The surface this binder covers is a group of helices and the short loops beside them, on a DUF1311 domain-containing protein from Parasedimentitalea marina. The binder is an antibody Fv with heavy (HC) and light (LC) variable domains, numbered sequentially along each chain. All structures and binding effects here come from computation, not experiment.

Target sequence: MQADSIDDRRQCIGMSANACMEASPEGFTTIGMMQCIDSEREYWDGQLNQTYKLLKDAYKPQDAELDKMESSAPRMGPALRDMQRSWIAYRDATCDFEQSQWGGGSGGGPAVLSCLLRLTAFQSIFLLQTWSGE

Starting design: VH: QVQLVQSGAELKKPGASVKLSCKASGYTSTYGSVSWVKQATGQGLEWIGEIWPHNGRTYYNEKFKGRATLTADKSTSTAYMELRSLRSEDSAVYFCARLDIKSASEIWGTGTTVTVSS VL: DIQMTQSPSSLSASVGDRVTITCKASDHVDIYLAWYQQKPGQAPRLLISGASYLLTGVPSRFSGSGTGKDYTLTISSLQPEDFATYYCQQGFRSPYTFGGGTKVEIK

In silico complex, binder last:
């Protein structure tokens, strides 16, 4: 049975947003695009948060075992948290940068949400691959 | 269902400042912009600027840049406009309008009257 | 800044008349054109976005058309509740400027 590749998962990014926008003429207005893109971003954000919780819960007993052994090995829970906090800062800065490229034009709203969708989906796929060992 | 509640009428002297508020009830998304629009008595609509609450980014009509400051408080879903160095021609109704992403609609407040007596 | 020139500035019409209001942009605004209705003492009400997309709850007698720089709002059969001031606004490039308005009055 073939496992999903990183490319296969990445090919799904934007698919529901595009279907939403194509479902009516209103989907191609600025606010309609933003609604559709944000809906898929919310889906990926939900998936990200679920996978983050799985990783955190899995690392908690492993770190507790290291504590019992008085090991100097790095703890996985804190490393996960620090990585995710850094990713949030990176995501926000990157998407603010992409919005700035529109100079206040009407494309800026869809652009920032598209950036957030893409980066959130990439991070969700990364955490899922980490959890599954891929 | 989302409503924008604007702060009450203001009476000011020339040279003073005013800070107006615009609170969204029942809506918490920070990814919709908030715009501010001026309408002097018997006059047309004039776009002042907008703020994107998620990152605080602002865009201004050059006519108001340097006197108007837009801010937002994400935790209270409230946007603010401060207008400094008030003049008699600043007497107007000031509206806020918000992009409500969830409903794909534009929601307007009822306006705040600012009177600058010279 | 993109200047929006709206004409006529006012008009008088009878119930049942076809009314046409035009809006010309000083630069290309593509489909990023909105039409608002405002009655005295009220906030503006968005009627049309994207040049031609009628908002939910807006009567079908309203229609918008145009692209590039030239846009039109049409009321196919004027009703008593349509006596108001109408504004166009471009949403292509900040500042998002309004037209000067068209007051529609009963003849």
């Amino acid at each position: 049975m073939q496992a999903d590749s990183i490319d296969d998962r990445r090919q799904c990014i934007g698919m529901s947003a595009n279907a939403c926008m194509e479902a009516s003429p209103e989907g191609f207005t600025t606010i309609g695009m933003m609604q559709c893109i944000d809906s898929e971003r919310e889906y990926w954000d939900g998936q990200l948060n679920q996978t983050y919780k799985l990783l955190k819960d899995a690392y908690k007993p492993q770190d507790a075992e290291l504590d019992k052994m008085e090991s100097s090995a790095p703890r996985m829970g804190p490393a996960l948290r620090d990585m995710q906090r850094s990713w949030i800062a990176y995501r926000d800065a990157t998407c603010d940068f992409e919005q700035s490229q529109w100079g206040g034009g009407s494309g800026g709203g869809p652009a920032v949400l598209s950036c957030l969708l893409r980066l959130t989906a990439f991070q969700s796929i990364f955490l899922l691959q980490t959890w599954s060992g891929e | 269902q989302v409503q924008l509640v604007q702060s009450g009428a203001e009476l000011k002297k020339p040279g003073a400042s005013v800070k107006l508020s615009c609170k969204a009830s029942g809506y918490t998304s920070t990814y919709g912009s908030v715009s501010w629009v001026k309408q002097a008595t018997g006059q047309g609509l004039e776009w002042i600027g907008e703020i994107w609450p998620h990152n605080g980014r602002t865009y201004y009509n050059e006519k108001f840049k340097g006197r108007a400051t837009l801010t937002a408080d994400k935790s209270t879903s409230t946007a603010y406009m401060e207008l400094r160095s008030l003049r008699s021609e600043d007497s107007a109704v000031y509206f806020c309008a918000r992009l409500d992403i969830k409903s794909a609609s534009e929601i307007w407040g009822t306006g705040t009257t600012v009177t600058v007596s010279s | 800044d993109i200047q929006m020139t709206q004409s006529p500035s006012s008009l008088s019409a009878s119930v049942g008349d076809r009314v046409t209001i035009t809006c010309k942009a000083s630069d290309h605004v593509d489909i990023y054109l909105a039409w608002y209705q405002q009655k005295p003492g009220q906030a503006p009400r968005l009627l049309i976005s994207g040049a031609s997309y009628l908002l939910t709850g807006v009567p079908s007698r309203f229609s918008g058309s145009g692209t590039g720089k030239d846009y039109t709002l049409t009321i196919s059969s004027l009703q008593p509740e349509d006596f108001a001031t109408y504004y166009c606004q471009q949403g292509f490039r900040s500042p998002y400027t309004f037209g000067g308005g068209t007051k529609v009055e009963i003849k």

The starting design, which cannot be placed on the target with confidence, is the first running best.

## Trial 1: HC 99 and 100

What is your call on L to K at HC position 99 with D to K at HC position 100: keep, cut, or indifferent? Cut; predicted binding worsens.

These CDR-H3 mutations replace a hydrophobic residue and an acid with two positive charges. Neither design settles into a reliable pose, so contacts cannot explain the decline.

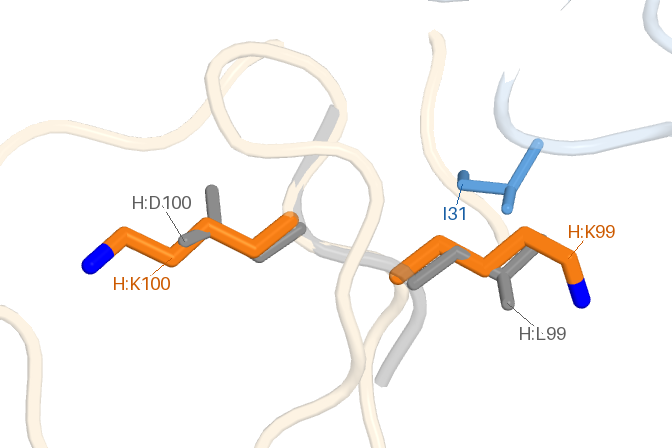
L to K at HC position 99 and D to K at HC position 100 near target I31, with old side chains gray, new ones orange and target residues blue. Dashes in these pictures mark polar contacts in a single prediction; the text follows the consensus of the predictions, so the two can differ.

## Trial 2: LC 53

Does Y to N at LC position 53 lose or gain affinity relative to the running best? It gains a great deal of predicted affinity.

The tyrosine in CDR-L2 has no dependable placement, whereas the asparagine rests against target T29, a loop residue, in a complex that is now well defined. A small polar side chain may fit this spot more easily than a bulky ring. This variant becomes the running best.

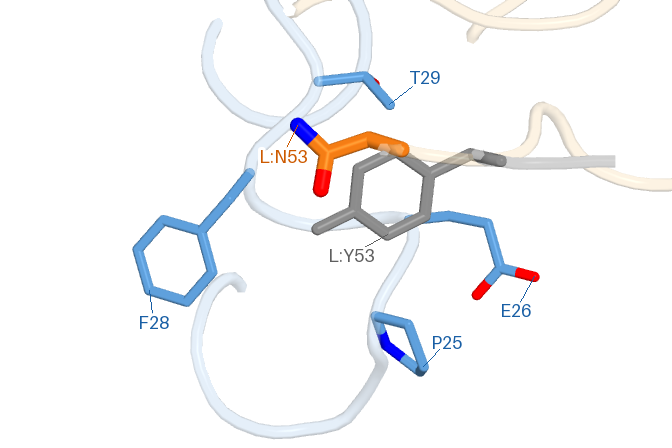
Y to N at LC position 53, with target P25, E26, F28 and T29.

## Trial 3: LC 53 and 93

Would a variant with N to Y at LC position 53 and R to S at LC position 93 be preferred for engaging the target? No, the running best is predicted to bind far better.

LC N53 gives up its contact with target T29, and the pose becomes uncertain again. LC R93, in CDR-L3, has no consistent contact to lose. Given trial 2, the returning tyrosine is the likelier cause, although the serine's share is unknown. The asparagine stays.

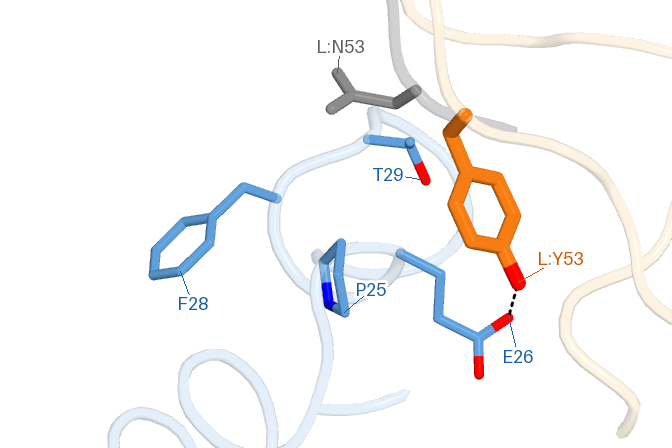
N to Y at LC position 53, with target P25, E26, F28 and T29.

## Trial 4: HC 52 and 101

What happens to complex formation with W to Q at HC position 52 and I to K at HC position 101? It is predicted to be strongly disfavoured.

In the running best, HC W52 of CDR-H2 lies against target M34 and G109, while HC I101 of CDR-H3 meets target I31, M34 and D38. With both replaced, no trustworthy pose remains. Polar side chains probably cover the methionine and isoleucine poorly, even with an acid nearby for the lysine. Either mutation, or both, could be responsible.

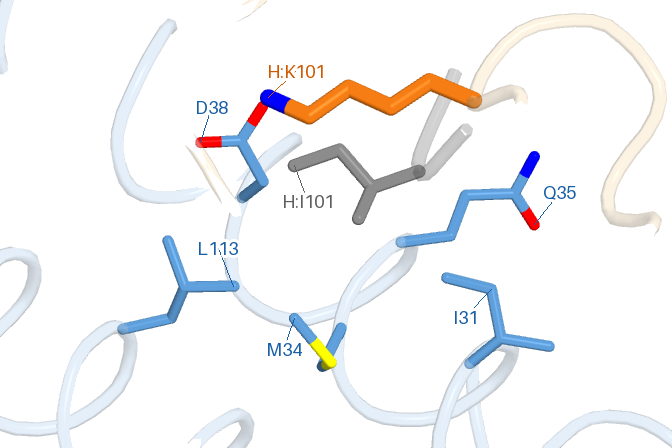
I to K at HC position 101, laid onto the earlier design's pose, with target I31, M34, Q35, D38 and L113.

## Trial 5: HC 54 and LC 96

Do H to F at HC position 54 and Y to K at LC position 96 make this binder stickier? Yes, it is predicted to be much stickier.

The histidine in CDR-H2 only grazes target D96, Q99 and V112. Phenylalanine sits against V112, a natural partner for a nonpolar ring. In CDR-L3, the tyrosine hydrogen-bonds to the backbone of target G104 and G105 and leans on G104; the lysine simply lies against G105.

Elsewhere, LC Y32 loses its packing with target S106, but three hydrogen bonds to the target's backbone appear: LC S49 to T30, LC N53 to F28, and the backbone of LC S94 to G103. The Fv may be seating better as a whole, and neither mutation can be credited alone. Both enter the running best.

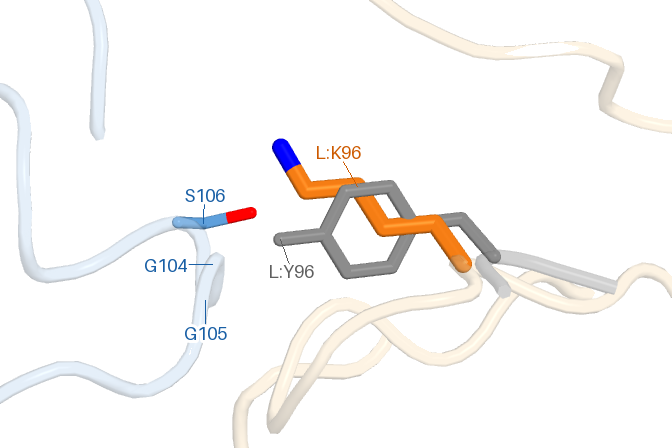
Y to K at LC position 96, with target G104, G105 and S106.

## Trial 6: HC 100

Could D to E at HC position 100 weaken the interaction? Unlikely; it is predicted to stay similar.

Either acid only brushes target I31, so an extra methylene with the same charge plausibly matters little. Neighbouring HC I101 loses its packing with I31, at no evident cost. The aspartate is retained.

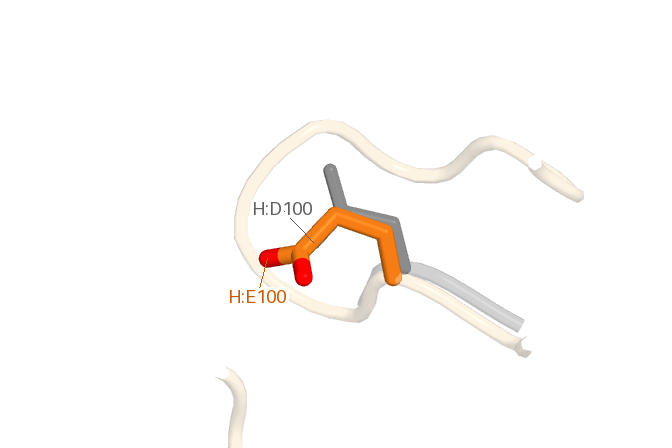
D to E at HC position 100, with no target residue close enough to be drawn.

## Trial 7: HC 52 and 103

Keep, cut, or indifferent: W to S at HC position 52 with S to T at HC position 103? Cut; predicted binding worsens sharply.

Serine cannot cover target M34 and G109 as tryptophan does, and merely skims target Q99. At HC position 103, in CDR-H3, both residues make only a glancing contact with target Q35.

HC F54 gains contact with target D92 and HC R57 forms a salt bridge with target D96. However, HC R57 leaves target S100, and HC K102 loses its salt bridge with target D38. Losing the large ring is the likeliest cause, consistent with trial 4, though neither trial isolates it.

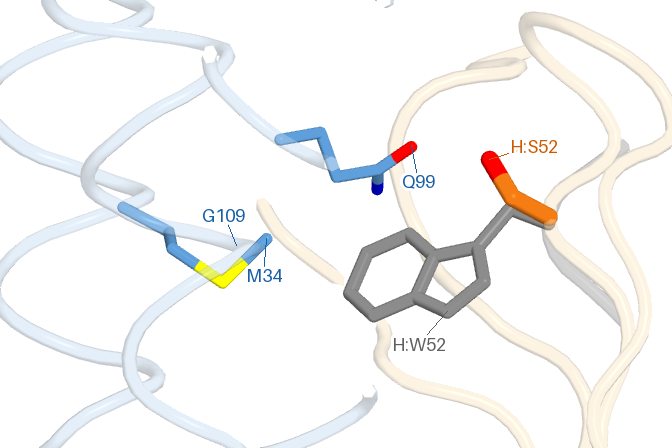
W to S at HC position 52, with target M34, Q99 and G109.

## Trial 8: HC 105

Can you tell whether S to G at HC position 105 loses or gains affinity? It is predicted to lose affinity.

Both residues sit at the very edge of contact with target I31. HC N55 stops packing against target D96, while HC R57 gains a salt bridge to it. These contacts do not clearly explain the loss, although glycine might make CDR-H3 too flexible. The serine stays.

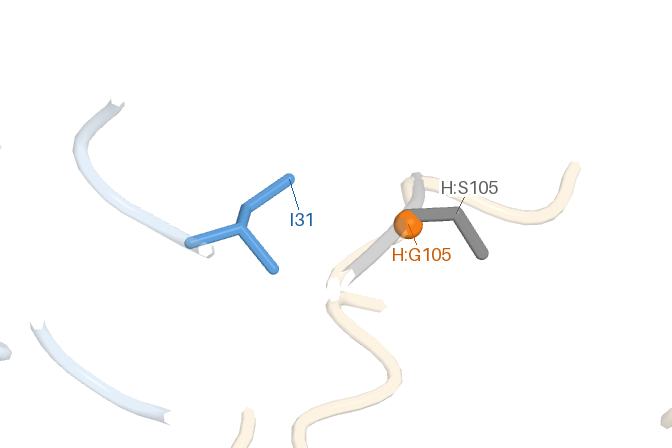
S to G at HC position 105, with target I31.

## Trial 9: HC 59 and LC 93

Would Y to V at HC position 59 with R to Q at LC position 93 be preferred over the running best? No, the running best binds far better in the prediction.

Valine keeps the CDR-H2 tyrosine's contact with target G104, while glutamine loses the arginine's faint contact with target G103 to G105. The larger changes lie elsewhere: HC W52 comes off target M34 and G109, and LC S94 loses its backbone hydrogen bond with target G103.

New packing of LC Y32 against target S106 and LC S49 against target T29 does not compensate. One or both original residues may help hold their neighbours in place.

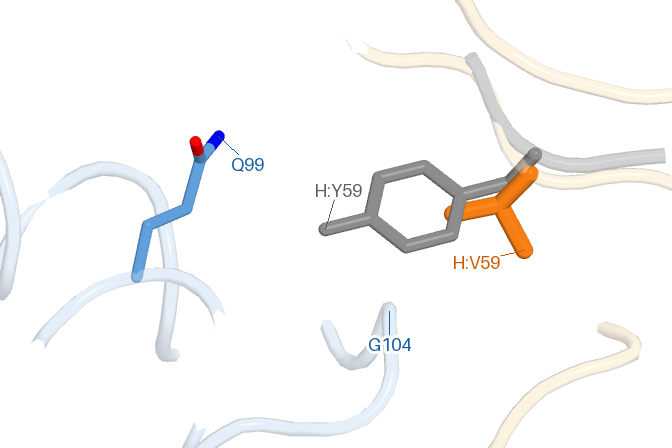
Y to V at HC position 59, with target Q99 and G104.

## Trial 10: HC 31 and LC 49

How do Y to D at HC position 31 and S to L at LC position 49 affect complex formation? It is predicted to be disfavoured.

The CDR-H1 tyrosine rests on target L113 and L116. Aspartate abandons these leucines and puts a negative charge near target D38. At LC position 49, in the framework, leucine trades serine's hydrogen bond to the backbone of target T30 for packing against target T29 and I31.

LC N53 also loses its hydrogen bond and packing with target F28, and HC I101 slips off target I31, while LC Y32 gains contact with target T30 and S106. Either mutation could contribute to the decline, and neither is kept.

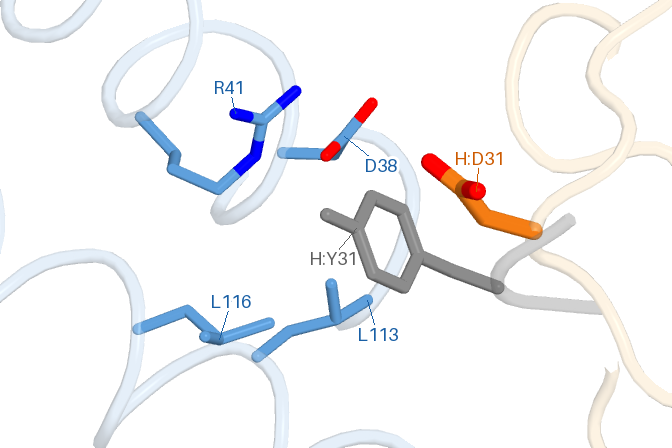
Y to D at HC position 31, with target D38, R41, L113 and L116.

## Trial 11: HC 31

Does Y to S at HC position 31 make the binder stickier? No, it is predicted to be far less sticky.

Serine leaves target L113 and L116 uncovered and hardly reaches target M34 and D38. HC L99 also loses contact with M34, and HC K102 loses its salt bridge to D38.

This single mutation shows that the tyrosine matters in the model. Since a neutral replacement also fares badly, the missing ring explains trials 10 and 11 better than charge repulsion alone.

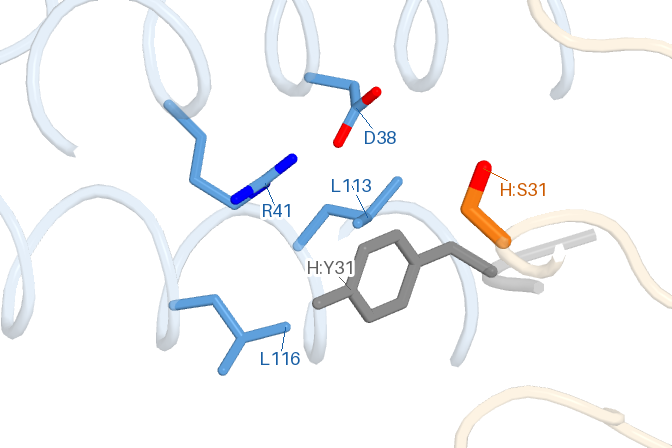
Y to S at HC position 31, with target D38, R41, L113 and L116.

## Trial 12: LC 94

Could S to A at LC position 94 weaken the interaction? Unlikely; the computed interaction stays about the same.

Both residues in this CDR-L3 position lie against target G104 and hydrogen-bond to target G103. That bond joins two backbones, so it needs no hydroxyl. HC I101 again loses contact with target I31 without apparent penalty. The running best is unchanged.

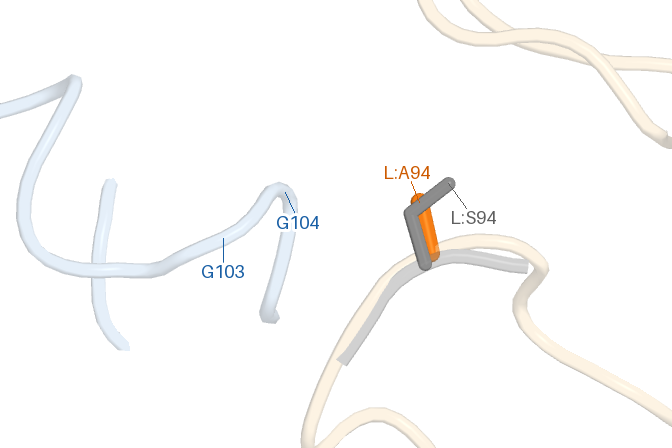
S to A at LC position 94, with target G103 and G104.

## Trial 13: HC 57

What is your call on R to Q at HC position 57: keep, cut, or indifferent? Indifferent; predicted binding is flat.

The CDR-H2 arginine hydrogen-bonds to target Q99 and the backbone of target D96, and lies along target Q99 and S100. Glutamine retains only a light touch on Q99. The contacts do not explain why so little changes; perhaps the arginine's bonds only just repay the cost of displacing water. It stays, as nothing is gained.

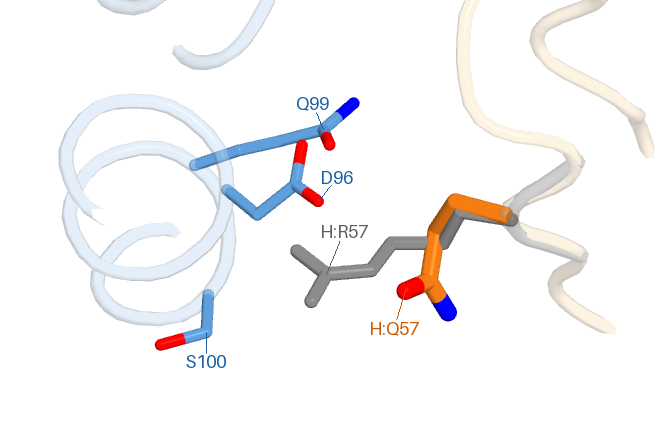
R to Q at HC position 57, with target D96, Q99 and S100.

## Trial 14: HC 104 and LC 96

Does A to E at HC position 104 with K to Q at LC position 96 lose or gain affinity? It loses a great deal of predicted affinity.

The CDR-H3 alanine nestles against target I31 and Q35, and the lysine lies against target G105. After the mutations, the complex can no longer be modelled reliably. Glutamate may be too large and charged for the alanine's place, but the lysine's removal could matter too. Both mutations are dropped.

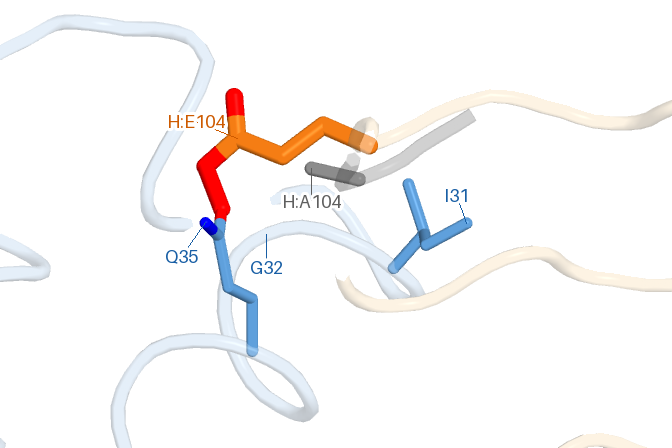
A to E at HC position 104, with target I31, G32 and Q35.

## The overall best

The best design comes from trial 5 and carries Y to N at LC position 53, H to F at HC position 54 and Y to K at LC position 96. It has a confidently modelled interface and is predicted to bind far better than the start.

Final design: VH: QVQLVQSGAELKKPGASVKLSCKASGYTSTYGSVSWVKQATGQGLEWIGEIWPFNGRTYYNEKFKGRATLTADKSTSTAYMELRSLRSEDSAVYFCARLDIKSASEIWGTGTTVTVSS VL: DIQMTQSPSSLSASVGDRVTITCKASDHVDIYLAWYQQKPGQAPRLLISGASNLLTGVPSRFSGSGTGKDYTLTISSLQPEDFATYYCQQGFRSPKTFGGGTKVEIK

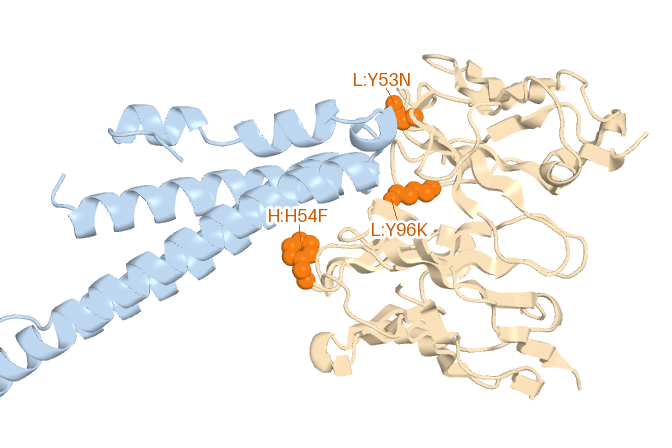
The whole final complex, with the target pale blue, the binder pale orange and side chains that differ from the start as orange spheres.

## What this target wants

The predictions favor hydrophobic cover for the target's helices. The best-supported case is the aromatic HC Y31 over target L113 and L116. HC W52 on target M34 and G109, HC F54 on target V112, and HC L99, I101 and A104 around target I31, M34 and Q35 fit the same pattern, though none is tested alone. Beside them, the positive HC K102 pairs with target D38 and E42.

Around target F28 to T30, the predictions favor small polar residues that bond to the backbone: LC N53 and, less certainly, LC S49. The glycine-rich stretch from target G103 to S106 takes backbone hydrogen bonds from LC G91 and S94, with HC Y59 and LC K96 alongside. There is some freedom for glutamate at HC position 100, glutamine at HC position 57 and alanine at LC position 94.

The predictions argue against tyrosine at LC position 53, small polar residues at HC position 31 and glycine at HC position 105. On the weaker evidence of paired mutations, they also discourage shrinking HC W52 or Y59 and putting charges at HC positions 99, 101 or 104.